Side-chain choices in a minibinder against acyl carrier protein

The target is a bacterial acyl carrier protein.

Target sequence: MPDIKMTDIKNKIREFVLGRFRGYDLQDDENLFSSGYVTSLFAMQLVVFVEQAFGIQVESEDLDIQNFSSIQALGDFVLRKTVQPA

Starting binder sequence: SIEATKGTIRAFRKARALIKSLRDSLMRAAPLGDFRRRRAIEARFQRFKAEFDSRERAALEELARLQS

In silico complex, binder last:
């Protein structure tokens, strides 16, 4: 039961990245930046997506690749920003 | 619009900072003597940086046009 909000967060993130990793079944812990599909546009779109979809602000101290490296990492980051505001 | 263009500029700047964090993380993980890997990491970062610089420049030019 405590994972229901996390599951929704991860599902939205998964839907966003699906078009970039076409035909690829991403695991939640799979590194998004290790593939050949990473572009500057993807990185910008990911930051914009996280802010707009979840109503949070990505601050200077949040711009750490460990927060953005996988669906799971992004889910943990979003939950921290929405449940435990800075 | 002016506000949308400003938002785009801010997003590119945040994304550039994120890619620098990725570059730094990969460099920390790479052995100091592995020159081939380190060169590849830097080349990848420079490609991303050039893309960000180009897109930011275009957005700044658009902002200037909208404000003239």
């Amino acid at each position: 039961m405590p994972d229901i909000k996390m599951t929704d967060i991860k599902n939205k993130i998964r839907e966003f990245v699906l078009g970039r990793f076409r035909g690829y079944d991403l695991q939640d812990d799979e590194n998004l930046f290790s593939s050949g599909y990473v572009t500057s546009l993807f990185a910008m779109q990911l930051v914009v997506f996280v802010e707009q979809a979840f109503g949070i602000q990505v601050e200077s101290e949040d711009l750490d690749i460990q927060n953005f490296s996988s669906i799971q990492a992004l889910g943990d980051f979003v939950l921290r920003k929405t449940v435990q505001p800075a | 619009s002016i506000e949308a263009t400003k938002g785009t500029i801010r997003a590119f700047r945040k994304a550039r900072a994120l890619i620098k964090s990725l570059r730094d993380s990969l460099m920390r993980a790479a052995p100091l003597g592995d020159f081939r890997r380190r060169r590849a990491i830097e080349a990848r970062f420079q490609r991303f940086k050039a893309e960000f610089d180009s897109r930011e420049r275009a957005a700044l030019e658009e902002l200037a046009r909208l404000q003239s």

All structures and changes in binding described here are computed predictions, not measurements.

Problem. What follows from putting leucine in place of Phe52, in the binder's second helix?

Solution. Predicted affinity increases, and this mutant becomes the baseline, the design that new edits build on and are compared with. Both side chains rest against the target's Ser40, while binder Ile19 loses contact with target Ala43. Leucine may fit more easily than a rigid ring, but the contacts alone do not explain the gain.

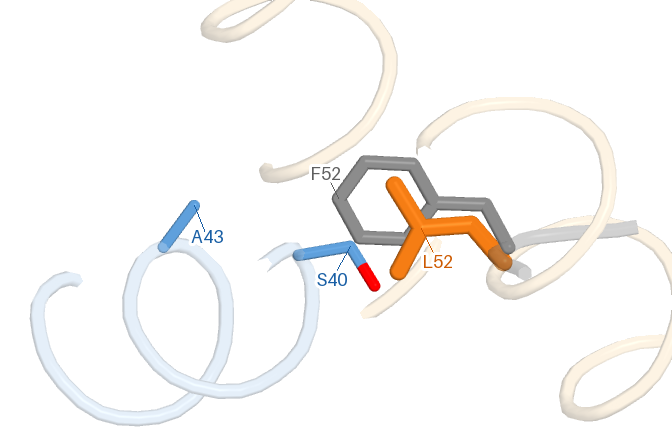
Leucine (orange) in place of Phe52 (gray), with target Ser40 and Ala43 (blue). In every panel, a dashed line is a polar contact in that particular model; only those that persist from model to model count as bonds in the text.

Problem. How does arginine fare in place of Lys14, in the binder's first helix?

Solution. Predicted affinity is far lower, so lysine stays. It lies against the target's Val47 and Leu63, forms a salt bridge with its Glu51 and donates a hydrogen bond to its Val58 backbone. The mutant has no reliable bound structure. Arginine keeps the charge, but its broad, flat tip probably cannot reproduce that geometry.

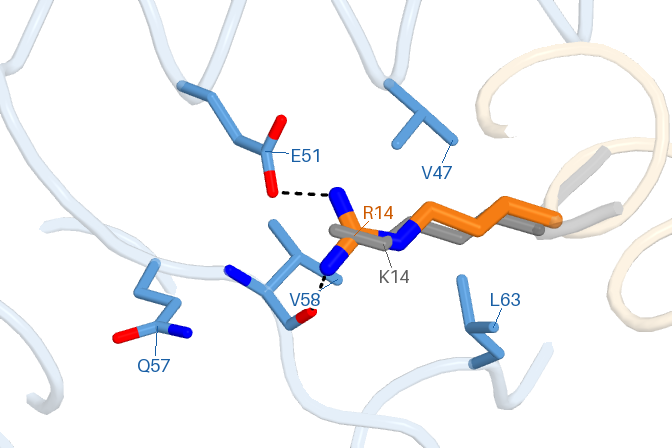
Arginine in place of Lys14, with target Val47, Glu51, Val58 and Leu63.

Problem. What about tryptophan in place of Phe45, in the binder's second helix?

Solution. The edit is predicted to improve binding and is kept. Neither ring touches the target consistently, but binder Ile19 regains target Ala43. The benefit may be indirect, through the way the binder's helices pack together.

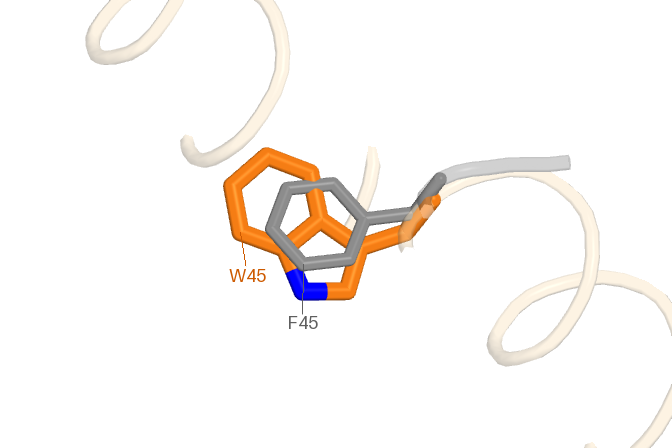
Tryptophan in place of Phe45, with no target residue near enough to draw.

Problem. Does anything change with aspartate in place of Glu51, in the binder's second helix?

Solution. Predicted affinity is about the same, and the baseline stands. Glutamate forms a hydrogen bond with target Ser40, whereas the shorter aspartate simply leans on it, suggesting that this bond is dispensable.

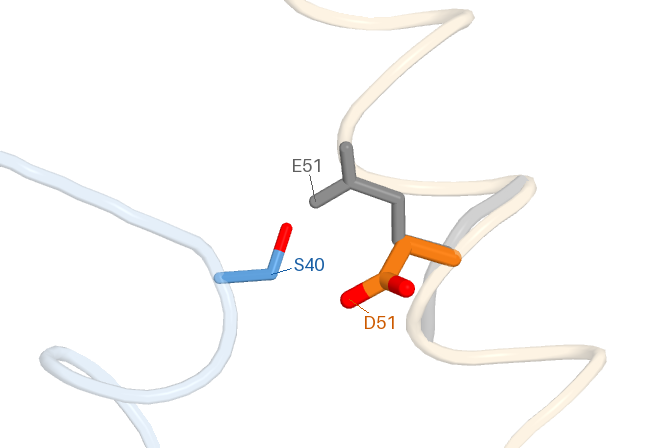
Aspartate in place of binder Glu51, with target Ser40.

Problem. What does lysine do in place of Leu22, in the binder's first helix?

Solution. The mutant greatly underperforms in silico and is dropped. Leucine nestles against target Phe33 and Ile65; with lysine, the binder cannot be placed with confidence. Burying a charge against these nonpolar side chains is probably costly.

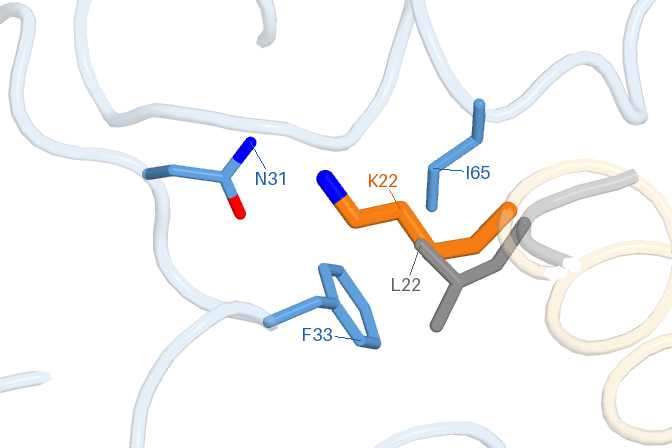
Lysine in place of Leu22, overlaid on the baseline pose, with target Asn31, Phe33 and Ile65.

Problem. Suppose the binder's first helix carries valine in place of Leu18. What then?

Solution. Predicted affinity decreases sharply, and leucine remains. It touches target Leu63, Ile65 and Phe68, while the mutant yields no convincing complex. Valine is also hydrophobic, but it may be too short to fill the space, and it is less suited to a helix.

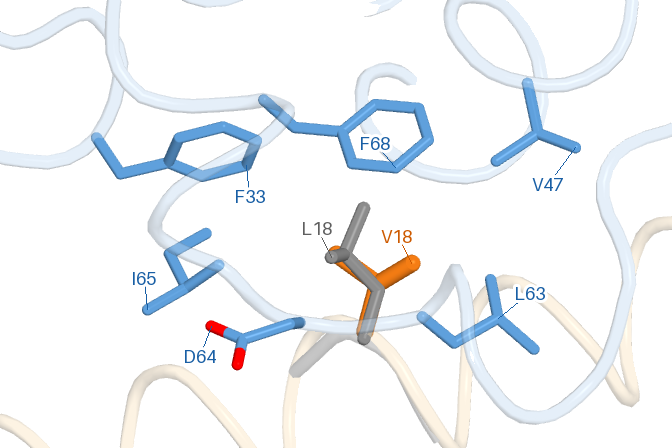
Valine in place of Leu18, overlaid on the baseline pose, with target Leu63, Ile65 and Phe68.

Problem. How does the binder respond to alanine in place of Phe12, in its first helix?

Solution. Predicted affinity is higher, and the edit joins the baseline. Alanine still touches target Met44. Binder Leu52 and Arg55 now reach that methionine too, and Arg55 also meets target Leu41, although binder Phe48 loses target Ser40. Removing the ring plausibly lets the second helix close in around the methionine.

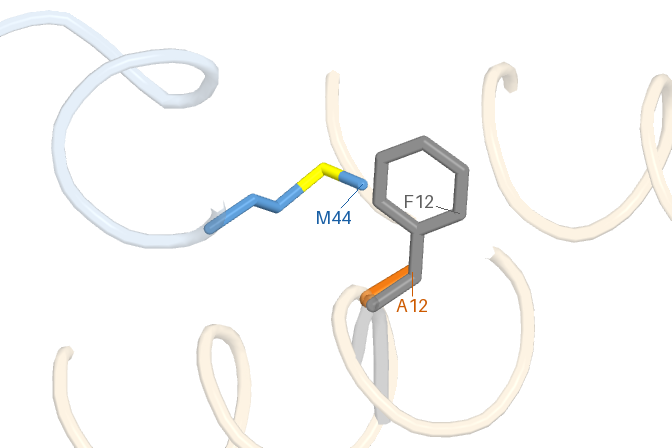
Alanine in place of Phe12, with target Met44.

Problem. What comes of leucine in place of Gln67, at the end of the binder's second helix?

Solution. Predicted affinity hardly moves, and the edit is left out. Neither residue makes lasting contact with the target, which probably explains the indifference.

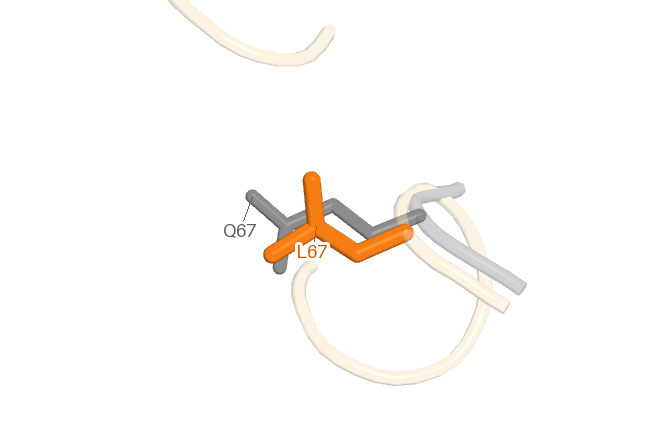
Leucine in place of Gln67, with no target residue near enough to draw.

Problem. And phenylalanine in place of Ser21, in the binder's first helix?

Solution. This is predicted to impair binding severely, so serine stays. It sits against target Asp64 and forms a hydrogen bond with the backbone of target Ile65. The mutant has no dependable binding mode. Phenylalanine lacks the hydroxyl and is probably too bulky to sit so near the target's backbone.

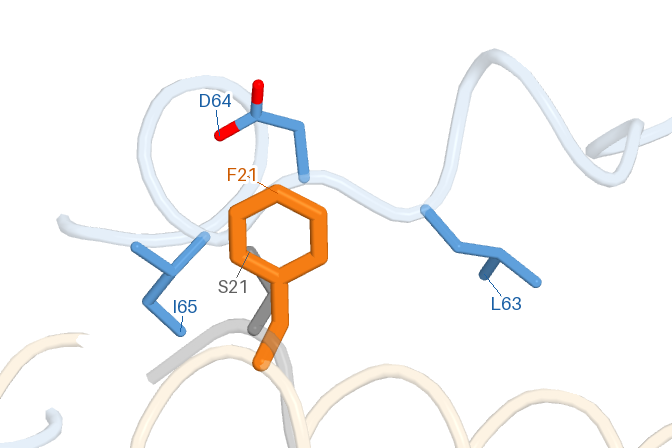
Phenylalanine in place of Ser21, with target Leu63, Asp64 and Ile65.

Problem. What is the effect of leucine in place of Ile19, in the binder's first helix?

Solution. The mutant outperforms the baseline in silico and replaces it. Leucine keeps target Phe33 and Ala43 and adds Ser40, which binder Phe48 also regains. Elsewhere, binder Ala11 loosens from target Met44, binder Arg55 leaves target Leu41, and binder Arg44 loses a hydrogen bond to the target's Phe33 backbone. Leucine branches farther from the backbone than isoleucine, which may suit both the helix and this surface.

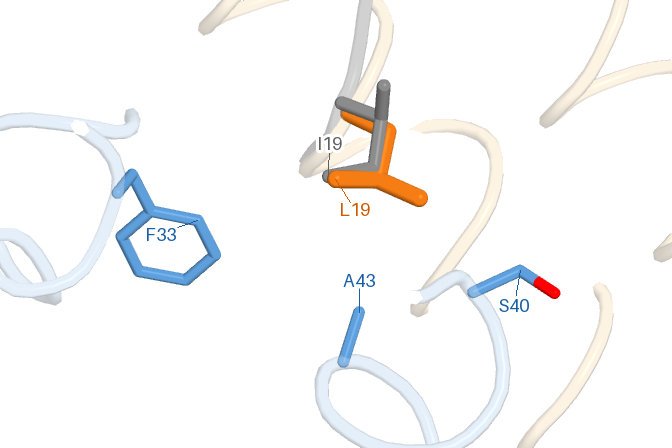
Leucine in place of Ile19, with target Phe33, Ser40 and Ala43.

Problem. Where does isoleucine in place of Thr8, in the first helix, leave the binder?

Solution. Predicted affinity is essentially unchanged, and threonine is retained. Either residue only grazes target Met44, so the extra hydrophobic surface probably has little to cover.

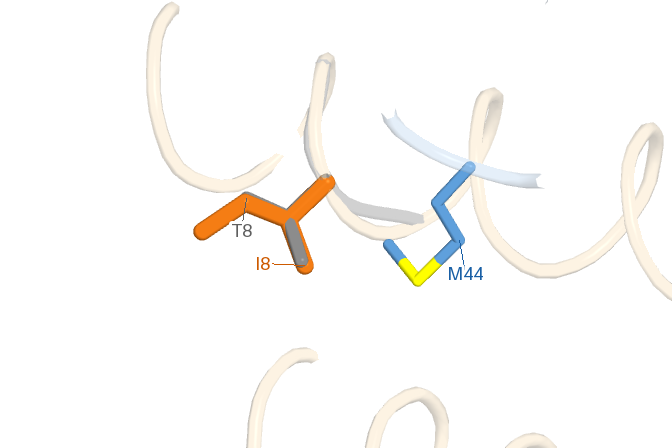
Isoleucine in place of Thr8, with target Met44.

Problem. How does the binder fare with proline in place of Leu18, in its first helix?

Solution. Predicted affinity is much lower, and the mutant is discarded. Leucine fits against target Leu63, Ile65 and Phe68, but no trustworthy complex emerges with proline. Its short ring is unlikely to fill the same space, and, lacking a backbone amide hydrogen, it probably disrupts the helix as well.

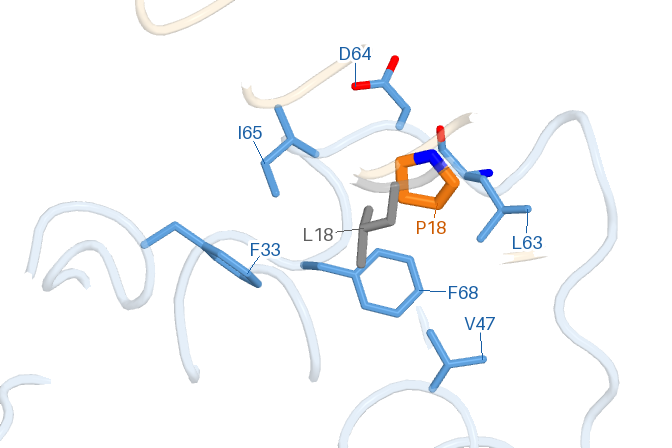
Proline in place of Leu18, overlaid on the baseline pose, with target Leu63, Ile65 and Phe68.

Problem. What happens with isoleucine in place of Ala11, in the same binder helix?

Solution. The mutant roughly ties with the baseline in silico and is set aside. Alanine only brushes target Met44 and Val48, and isoleucine presses against both, but binder Ala12 loses its contact with that methionine. The gain and loss may cancel.

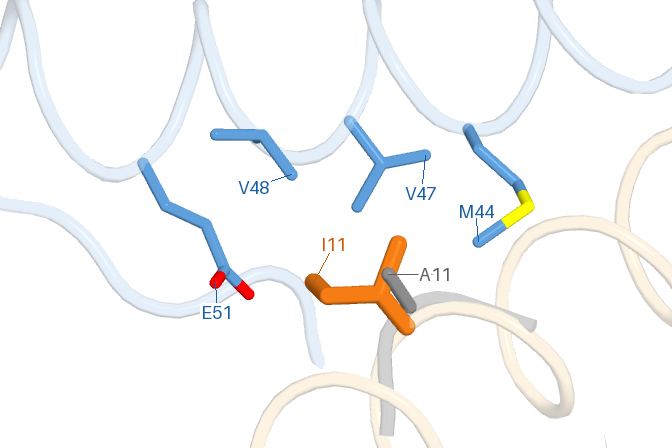
Isoleucine in place of Ala11, with target Met44 and Val48.

Problem. On the present baseline, what does phenylalanine do in place of Leu52, in the binder's second helix?

Solution. Predicted affinity decreases, so leucine stays. Both side chains touch target Ser40 and Met44. Binder Arg44 recovers its hydrogen bond to the target's Phe33 backbone, while binder Leu19 loses target Ser40. The ring may nudge its neighbours out of position, which would agree with the earlier preference for leucine here.

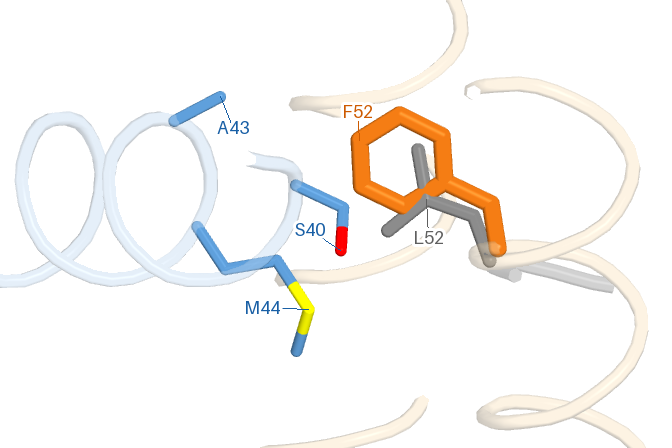
Phenylalanine in place of Leu52, with target Ser40, Ala43 and Met44.

Problem. What about tyrosine in place of Leu19, in the binder's first helix?

Solution. Predicted affinity stays about level, and the baseline holds. Tyrosine keeps target Phe33, Ser40 and Ala43, adds Val38, and forms hydrogen bonds with the target's backbone at Thr39 and Ala43. Binder Leu18 gains target Asp64, while binder Arg55 loses target Met44. That loss and the cost of stripping water from the hydroxyl may offset the new contacts.

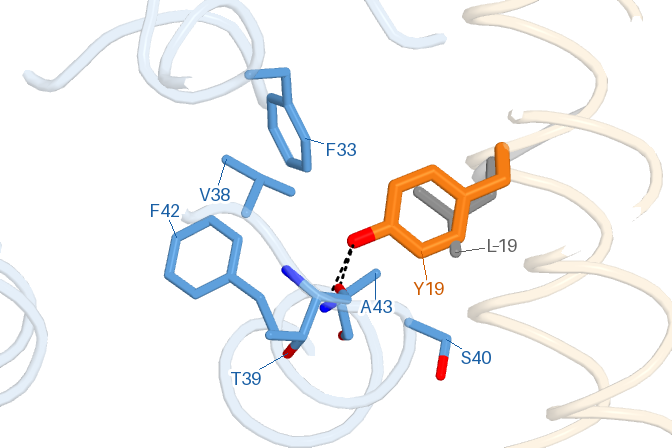
Tyrosine in place of Leu19, with target Phe33, Val38, Thr39, Ser40 and Ala43.

Problem. Suppose the binder's first helix has tryptophan in place of Ala15. What follows?

Solution. The edit is predicted to impair binding greatly and is rejected. Alanine lies against target Ala43 and Met44, whereas the mutant has no credible placement. The helices of the two proteins probably meet too closely here to admit a large ring.

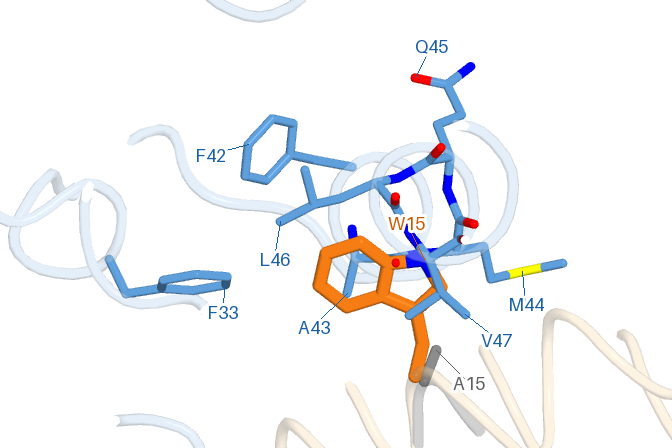
Tryptophan in place of Ala15, overlaid on the baseline pose, with target Ala43, Met44 and Val47.

Problem. What comes of phenylalanine in place of Leu18, in the binder's first helix?

Solution. The mutant underperforms in silico by a wide margin, and leucine is kept. Phenylalanine retains target Leu63, Ile65 and Phe68 and also reaches Phe33 and Ala43. Binder Ala11 regains target Met44 and binder Arg44 bonds again to the target's Phe33 backbone, while binder Phe48 loses target Ser40. These contacts do not explain so large a drop, though the ring may strain a pocket that matches leucine's shape.

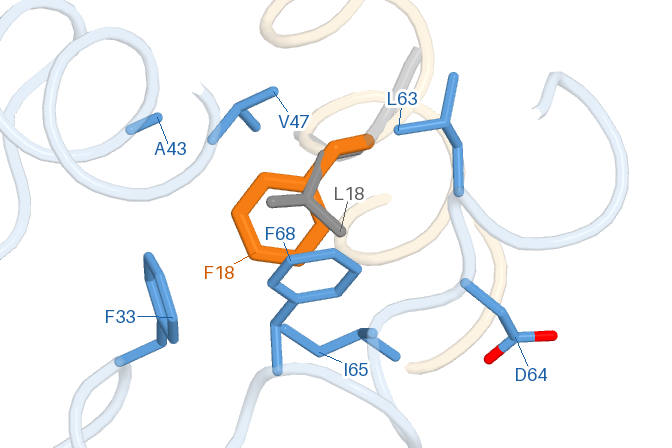
Phenylalanine in place of Leu18, with target Phe33, Ala43, Leu63, Ile65 and Phe68.

The best design has alanine in place of Phe12, leucine in place of Ile19, tryptophan in place of Phe45 and leucine in place of Phe52. Its predicted affinity is far higher than that of the starting binder, and its interface is modelled with confidence.

Final binder sequence: SIEATKGTIRAARKARALLKSLRDSLMRAAPLGDFRRRRAIEARWQRFKAELDSRERAALEELARLQS

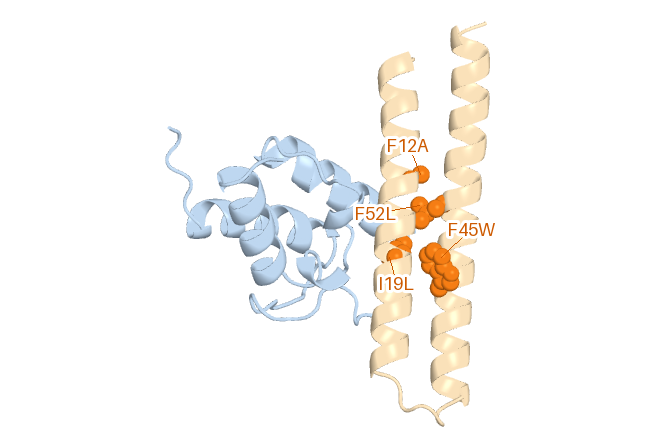
The final complex, with the target pale blue, the binder pale orange and the side chains that differ from the start as orange spheres.

Against this target, the predictions favor an interface carried mainly by the binder's first helix. They call for lysine at position 14 to meet target Glu51 and the Val58 backbone, small alanine at 15 against target Ala43 and Met44, and serine at 21 to bond with the target's Ile65 backbone. Leucines at 18 and 22 together cover the nonpolar patch of target Phe33, Leu63, Ile65 and Phe68, and leucine or tyrosine suits 19. Around target Met44 they favor alanine at binder position 12 and leucine at 52 over phenylalanine, while tryptophan at 45 seems to help indirectly. They disfavor arginine at 14, large rings at 15 or 21, a positive charge at 22, and a shorter, bulkier or helix-breaking residue at 18.